User: The target is a YdhG-like domain-containing protein from Pseudomonadota, and the binder is an antibody Fv.

Target sequence: MTATSEPSASRLIDARIAELGDWRGETLARVRALIHEACPDVTEEWKWRGVPVWSQDGILCTGETYKAAVKLTFAKGAALPDPAGLFNASLEGNTRRAIDIHEGEALEPEAFKALIRAAAALNGGKRGRGSTAAGGAS

Starting design: VH: EVQLVQSGAEVKKPGASVKVSCKASGYNFLIYPIHWVRQAPGQGLEWIGGISPYLGDAIYRRKFQGRVTMTADTSTSTVYMELSSLRSEDTAVYYCARLDEYTLDYWGQGTLVTVSS VL: DVQVTQSPSSLSASVGDRVTITCRSSQSLSDSDAYLGYSWYLHKPGKAPQLLIYEASYRESGVPDRFSGSGSGTDFTLTISSLQPEDFATYYCMQDWDPHVTFGQGTKVEIK

Folding the sequences together gives this model.
Amino acid sequence: MTATSEPSASRLIDARIAELGDWRGETLARVRALIHEACPDVTEEWKWRGVPVWSQDGILCTGETYKAAVKLTFAKGAALPDPAGLFNASLEGNTRRAIDIHEGEALEPEAFKALIRAAAALNGGKRGRGSTAAGGAS
Amino acid sequence: EVQLVQSGAEVKKPGASVKVSCKASGYNFLIYPIHWVRQAPGQGLEWIGGISPYLGDAIYRRKFQGRVTMTADTSTSTVYMELSSLRSEDTAVYYCARLDEYTLDYWGQGTLVTVSS
Amino acid sequence: DVQVTQSPSSLSASVGDRVTITCRSSQSLSDSDAYLGYSWYLHKPGKAPQLLIYEASYRESGVPDRFSGSGSGTDFTLTISSLQPEDFATYYCMQDWDPHVTFGQGTKVEIK
């Protein structure tokens, strides 16, 4: 049990998962676990709309929960290798790509973790410089 | 059950301020923003702004920037909207509403604010 | 700056009529996922607004199935298939895909 004296983004993500109380909460919890497996040092954030955000040297993805879908948006998804074809939404975007997960659908764990690792590598271009590397700006 | 209960009607003079409260119950107050919407007599719905209770972050419609302040008190699960420098055009019914993603799913009962000399 | 244009501004109809109300957003909402930010509300004098349709096409719990929503891109429609006496009200579309919320100007549905 991890209790804190001050609210954290991770506590709010816990609360959202619990408040959903259905397949979307279960899906979001599984996605979160896979992200942490792929990137153990990932930072969790909570944005103004009540949206979970996972970051490591910049945003990796967001996890929005709609009535019919859990939507994972990768801000630089167009630049990521996706050999398993996980992206199925926002395909017309210049830089963004998304994965819409519907009730009863399964996210292939190893392909998803590979995609998350690729997002982290893209953010860390030019060996960990804190700003956008040359040729990688967005 | 989710409920948003607002403070009672107010009568104000031009130049004054008004502070309307919205008490939430039946859900986790911290994870859902509260937005404020008003309707002046004979007019449509007008968005004023919204606040996330977790961080106290607020966004305001540009028209109201500088005159509106939204705050949240997590100990009482209550948000407040304060509108200053009131004018007759601010006479309206003011609603709070809960945001779930892109949707205002639960609304308060409304608070009539009348600005008259 | 997002603008939402709702039409018509008013209409007169009889019980049993089919009613169609449309909204069009500005070009800044051309993202194919922008429909997720569209919702429709009913508002009667003396009552709080009531959510009818969210994510462009899903009915809120308790909303009769005579109400339906549709649309894509920038064009969105609310349809009432057979108008009932309790449906005489003002209807608003709303967008929240851009962070500043915008309501349409409203459509007043009056009894003929």

Where does the antibody sit?

Advisor: It covers a helical patch around L12, A15, R16 and E19, the stretch from W46 to V51, another from E64 to K71, and loop residues S90, E92 and R96. Target residues have no prefix, while H: and L: mark the antibody's heavy and light chains, each numbered sequentially. All structures and binding effects here come from computation rather than measurement.

User: What does H:E101L do?

Advisor: This CDR-H3 glutamate forms a salt bridge with R16, hydrogen-bonds to the T65 backbone and touches T65 and Y66, but lies near the negative E64. The replacement is predicted to improve binding greatly, giving the new working design. Leucine rests against E64 and Y66, and its backbone hydrogen-bonds to R49. Relief of charge repulsion probably outweighs the lost salt bridge.

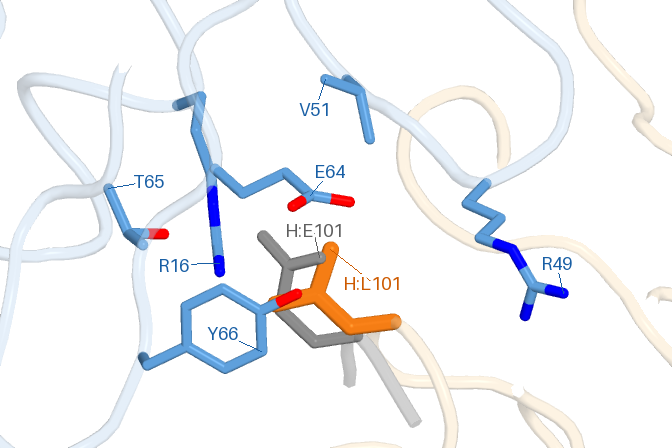
H:E101L is shown near R16, R49, E64 and Y66, with the old side chain gray, the new one orange and target residues blue. The close-ups each come from a single predicted structure, whose polar contacts are dashed; only those that persist from model to model count as bonds in the text.

User: What about H:P33W?

Advisor: In the working design, this CDR-H1 proline lies against W48 and R49. The score is about level, so proline stays. Tryptophan keeps both contacts and hydrogen-bonds to the W48 backbone, but H:S52 and H:I59 lose touch with W48, which may cancel the gain.

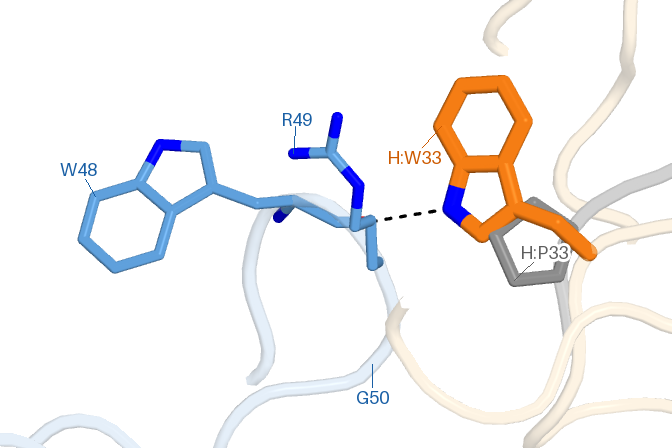
H:P33W is shown beside W48, R49 and G50.

User: And H:Y102V together with L:D96E?

Advisor: The CDR-H3 tyrosine touches R49 and Y66 and hydrogen-bonds to E64. The CDR-L3 aspartate holds R49 through a salt bridge and a backbone hydrogen bond. Predicted binding is essentially unchanged, and neither replacement is kept. Valine still touches Y66 and glutamate retains the salt bridge, while H:D100 gains one with K67, perhaps offsetting the lost hydrogen bonds.

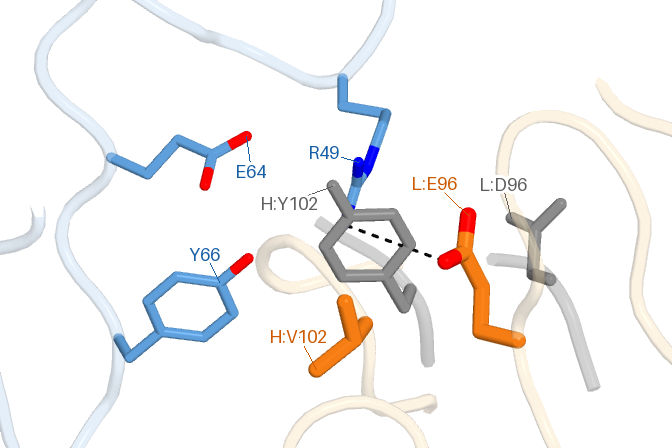
H:Y102V and L:D96E appear with R49, E64 and Y66.

User: How does H:G50L fare?

Advisor: This CDR-H2 glycine only grazes W48. The design is inferior by the score and is set aside. Leucine makes fuller contact with W48, and L:D98 gains a salt bridge with R49. However, L:D31 loses its salt bridge with R96, and L:D96 its backbone bond to R49. The added bulk may shift how the antibody sits.

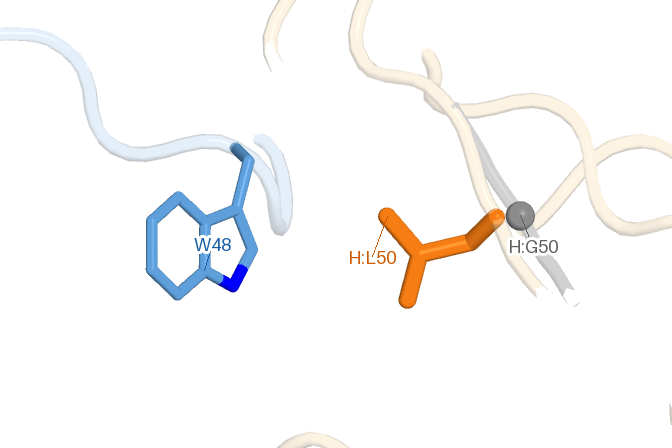
H:G50L is drawn next to W48.

User: And H:G50Y at the same position?

Advisor: Again the starting point is glycine's faint contact with W48. Tyrosine is predicted to impair binding, so glycine remains. The ring hardly reaches R49. Despite some gains elsewhere, H:Y32 and H:D100 lose their bonds to R16, and H:S52 leaves W48. Both replacements suggest that a large side chain here disturbs the surrounding interface.

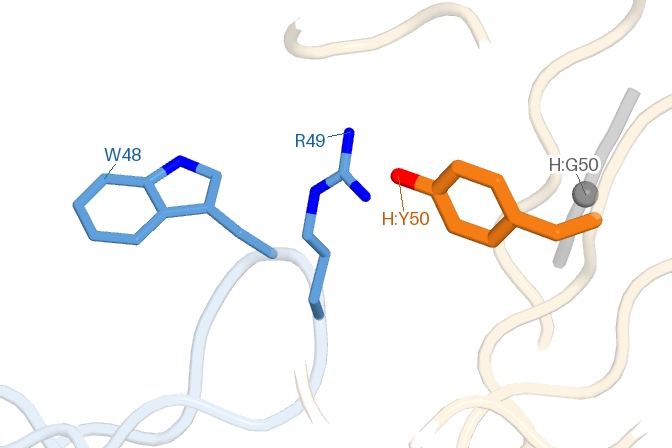
H:G50Y is drawn with W48 and R49.

User: What happens with H:I31E?

Advisor: This CDR-H1 isoleucine nestles against A15, R16 and W46. By the score, the glutamate design is far inferior, and it is dropped. Its placement on the target is too uncertain to describe new contacts. A plausible inference is that this largely nonpolar patch accommodates a charge poorly, even with R16 nearby.

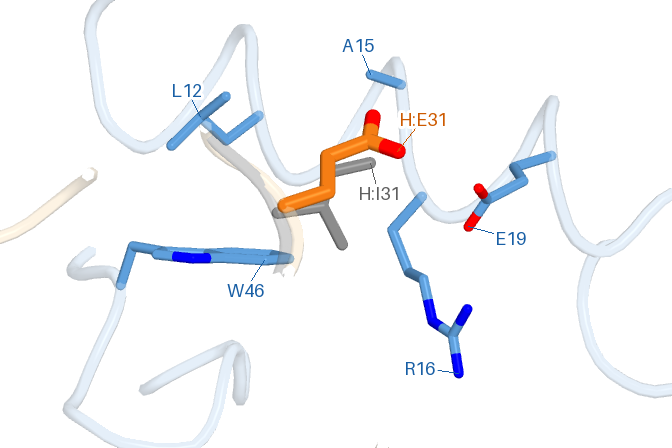
H:I31E is overlaid on the earlier design's pose, among L12, A15, R16, E19 and W46.

User: What does H:L101D do?

Advisor: The leucine contacts E64 and Y66 and bonds to R49 through its backbone. Aspartate is predicted to impair binding severely, so leucine stays. It restores the salt bridge with R16, touches Y66 and hydrogen-bonds to that residue's backbone, but both this position and L:D96 lose their backbone bonds to R49. As with the original glutamate, an acid near E64 seems to cost more than pairing with R16 returns.

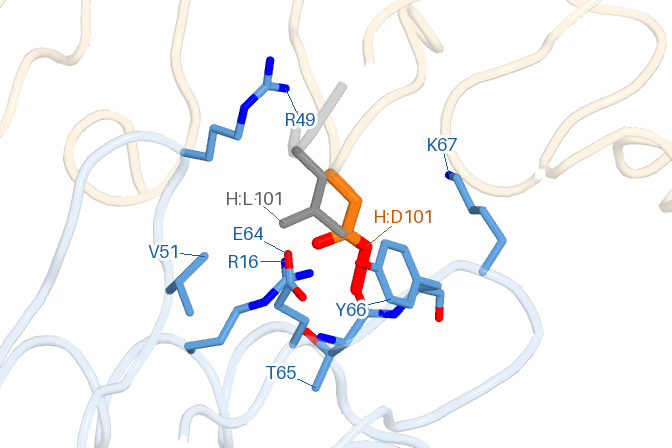
H:L101D appears among R16, R49, E64 and Y66.

User: How about H:Y102W with L:E55Y?

Advisor: The tyrosine lies against R49 and Y66 and bonds to E64, while the CDR-L2 glutamate touches Y66 and hydrogen-bonds to the K67 backbone. This pair is inferior by the score and is not carried forward. Tryptophan keeps only the R49 contact, and the new tyrosine only Y66. The lost hydrogen bonds, including one from L:S32 to E92, may matter, but neither replacement can be blamed alone.

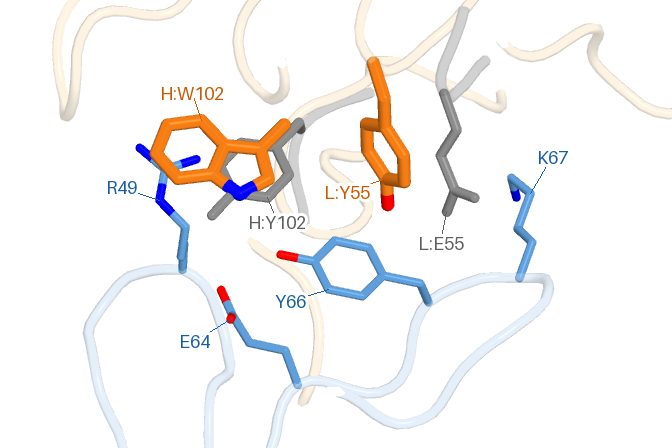
H:Y102W and L:E55Y are shown with R49, E64, Y66 and K67.

User: What about H:I31L?

Advisor: Isoleucine here touches A15, R16 and W46. Leucine is superior by the score and enters the working design. It keeps those contacts and also reaches L12. Moving the branch farther from the backbone probably lets a similarly hydrophobic side chain fit the patch better.

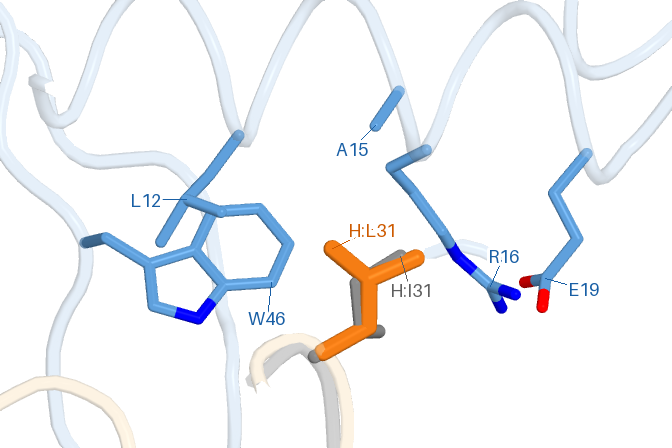
H:I31L is shown among L12, A15, R16, E19 and W46.

User: And H:Y102F with L:D33L?

Advisor: The tyrosine touches R49 and Y66 and bonds to E64. The CDR-L1 aspartate forms salt bridges with K71 and R96 and a hydrogen bond with S90, though it lies near the target's D100. Together the replacements are predicted to impair binding, and both are discarded. Phenylalanine keeps the ring contacts without the E64 bond, and leucine merely rests against K71. Losing the aspartate's polar network is a likely cause, although this design does not isolate it.

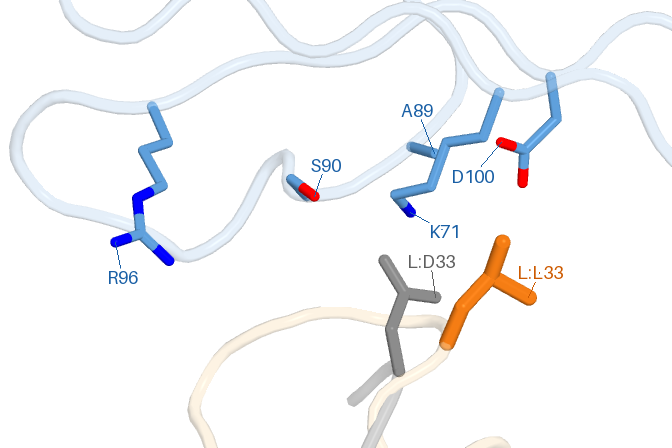
L:D33L is drawn with the target's K71, S90, R96 and D100.

User: What comes of H:Y32H with H:D57E?

Advisor: The CDR-H1 tyrosine hydrogen-bonds to R16 and E19 and leans on E19, whereas the CDR-H2 aspartate has no consistent contact with the target. The pair is predicted to improve binding, and both join the working design. Histidine keeps the E19 contacts but not the R16 bond, and the glutamate's backbone hydrogen-bonds to W48. H:L55 also meets W48, and H:L101 reaches T65. Fuller enclosure of W48 may help, but the credit belongs to the pair.

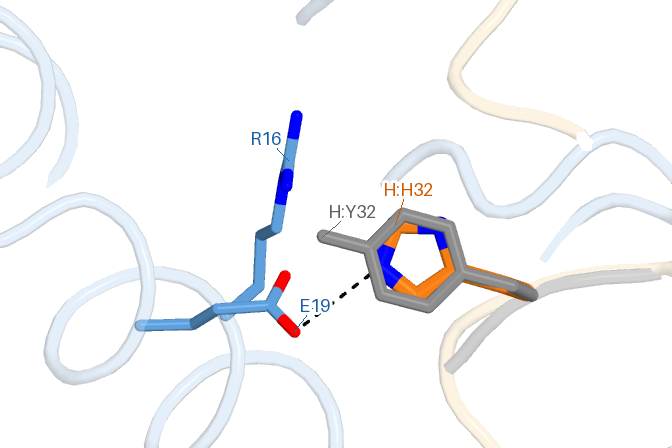
H:Y32H appears beside R16 and E19.

User: What does H:Y102V do on its own?

Advisor: The tyrosine still contacts R49 and Y66 and bonds to E64. The design is neither superior nor inferior by the score, so tyrosine is retained. Valine just brushes R49 and Y66, while L:Y58 gains contact with A68. The ring and its hydrogen bond appear dispensable, although the contacts do not clearly explain why.

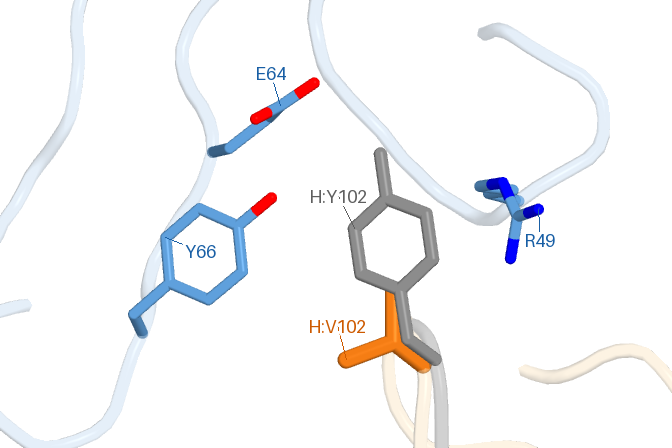
H:Y102V is shown with R49, E64 and Y66.

User: How does H:P33Q fare?

Advisor: The proline sits against W48 and R49. Glutamine is inferior by the score and is not adopted. It touches R49 and hydrogen-bonds to the W48 backbone, but no longer packs against W48. H:H35, H:L55 and H:E57 lose their W48 contacts too. Tryptophan made the same bond while keeping its own packing and scored level, so packing around W48 probably matters more than that bond.

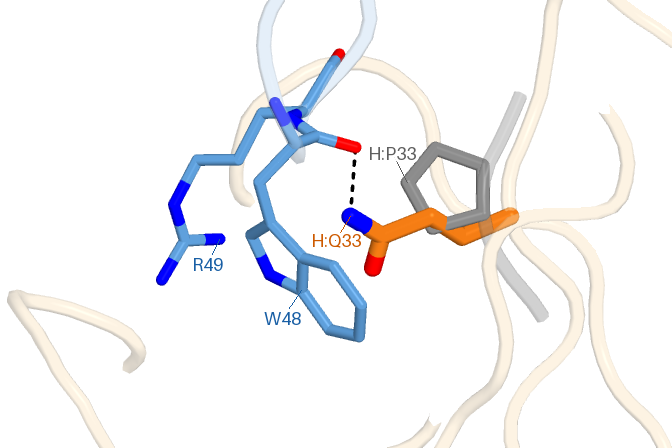
H:P33Q is drawn beside W48 and R49.

User: And H:L101T?

Advisor: Leucine now touches E64, T65 and Y66, with its backbone bonded to R49. Threonine leaves predicted binding about the same, and the working design keeps leucine. The smaller side chain contacts only Y66, but the backbone bond survives. This suggests that avoiding an acid and keeping that bond matter more here than hydrophobic bulk.

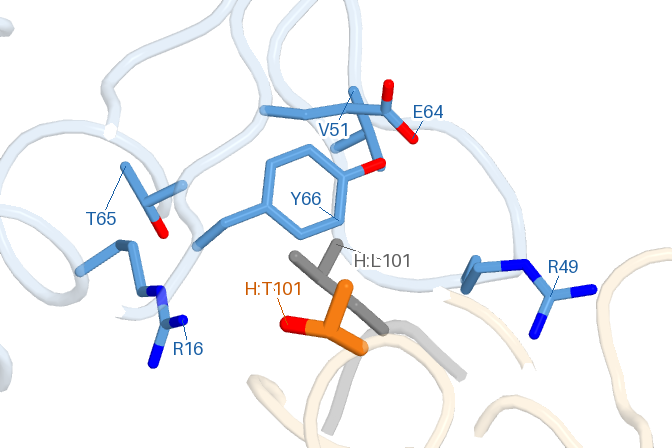
H:L101T appears among R49, E64, T65 and Y66.

User: Which design is best overall?

Advisor: The one carrying H:I31L, H:Y32H, H:D57E and H:E101L. It is far superior to the starting design by the score, and its interface is predicted with confidence.

Final design: VH: EVQLVQSGAEVKKPGASVKVSCKASGYNFLLHPIHWVRQAPGQGLEWIGGISPYLGEAIYRRKFQGRVTMTADTSTSTVYMELSSLRSEDTAVYYCARLDLYTLDYWGQGTLVTVSS VL: DVQVTQSPSSLSASVGDRVTITCRSSQSLSDSDAYLGYSWYLHKPGKAPQLLIYEASYRESGVPDRFSGSGSGTDFTLTISSLQPEDFATYYCMQDWDPHVTFGQGTKVEIK

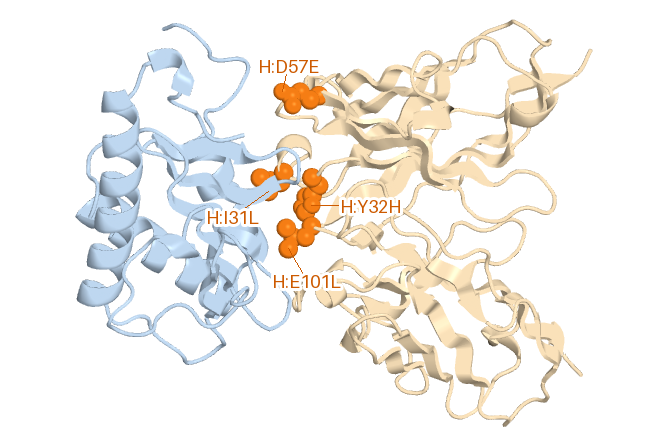
The whole final complex is shown with the target pale blue, the binder pale orange and the side chains that differ from the start as orange spheres.

User: What does this target want from a binder?

Advisor: The predictions favor an uncharged residue at H:101 beside E64, either leucine or threonine, and a hydrophobic one at H:31 against L12, A15 and W46, with leucine the best tried. Around W48, they favor preserved packing from H:P33 and its neighbors, with little bulk at H:50. Histidine at H:32 and glutamate at H:57 are favored as a pair, while H:102 tolerates valine.

On the light chain, the modelled interface pairs acids with the target's bases, L:D33 with K71 and L:D96 with R49, and L:E55 bonds to the K67 backbone. The predictions argue against acids at H:31 or H:101, large side chains at H:50 and glutamine at H:33. Less certainly, since these changes came only in pairs, they also discourage trading the polar bonds of L:D33 or L:E55 for packing alone.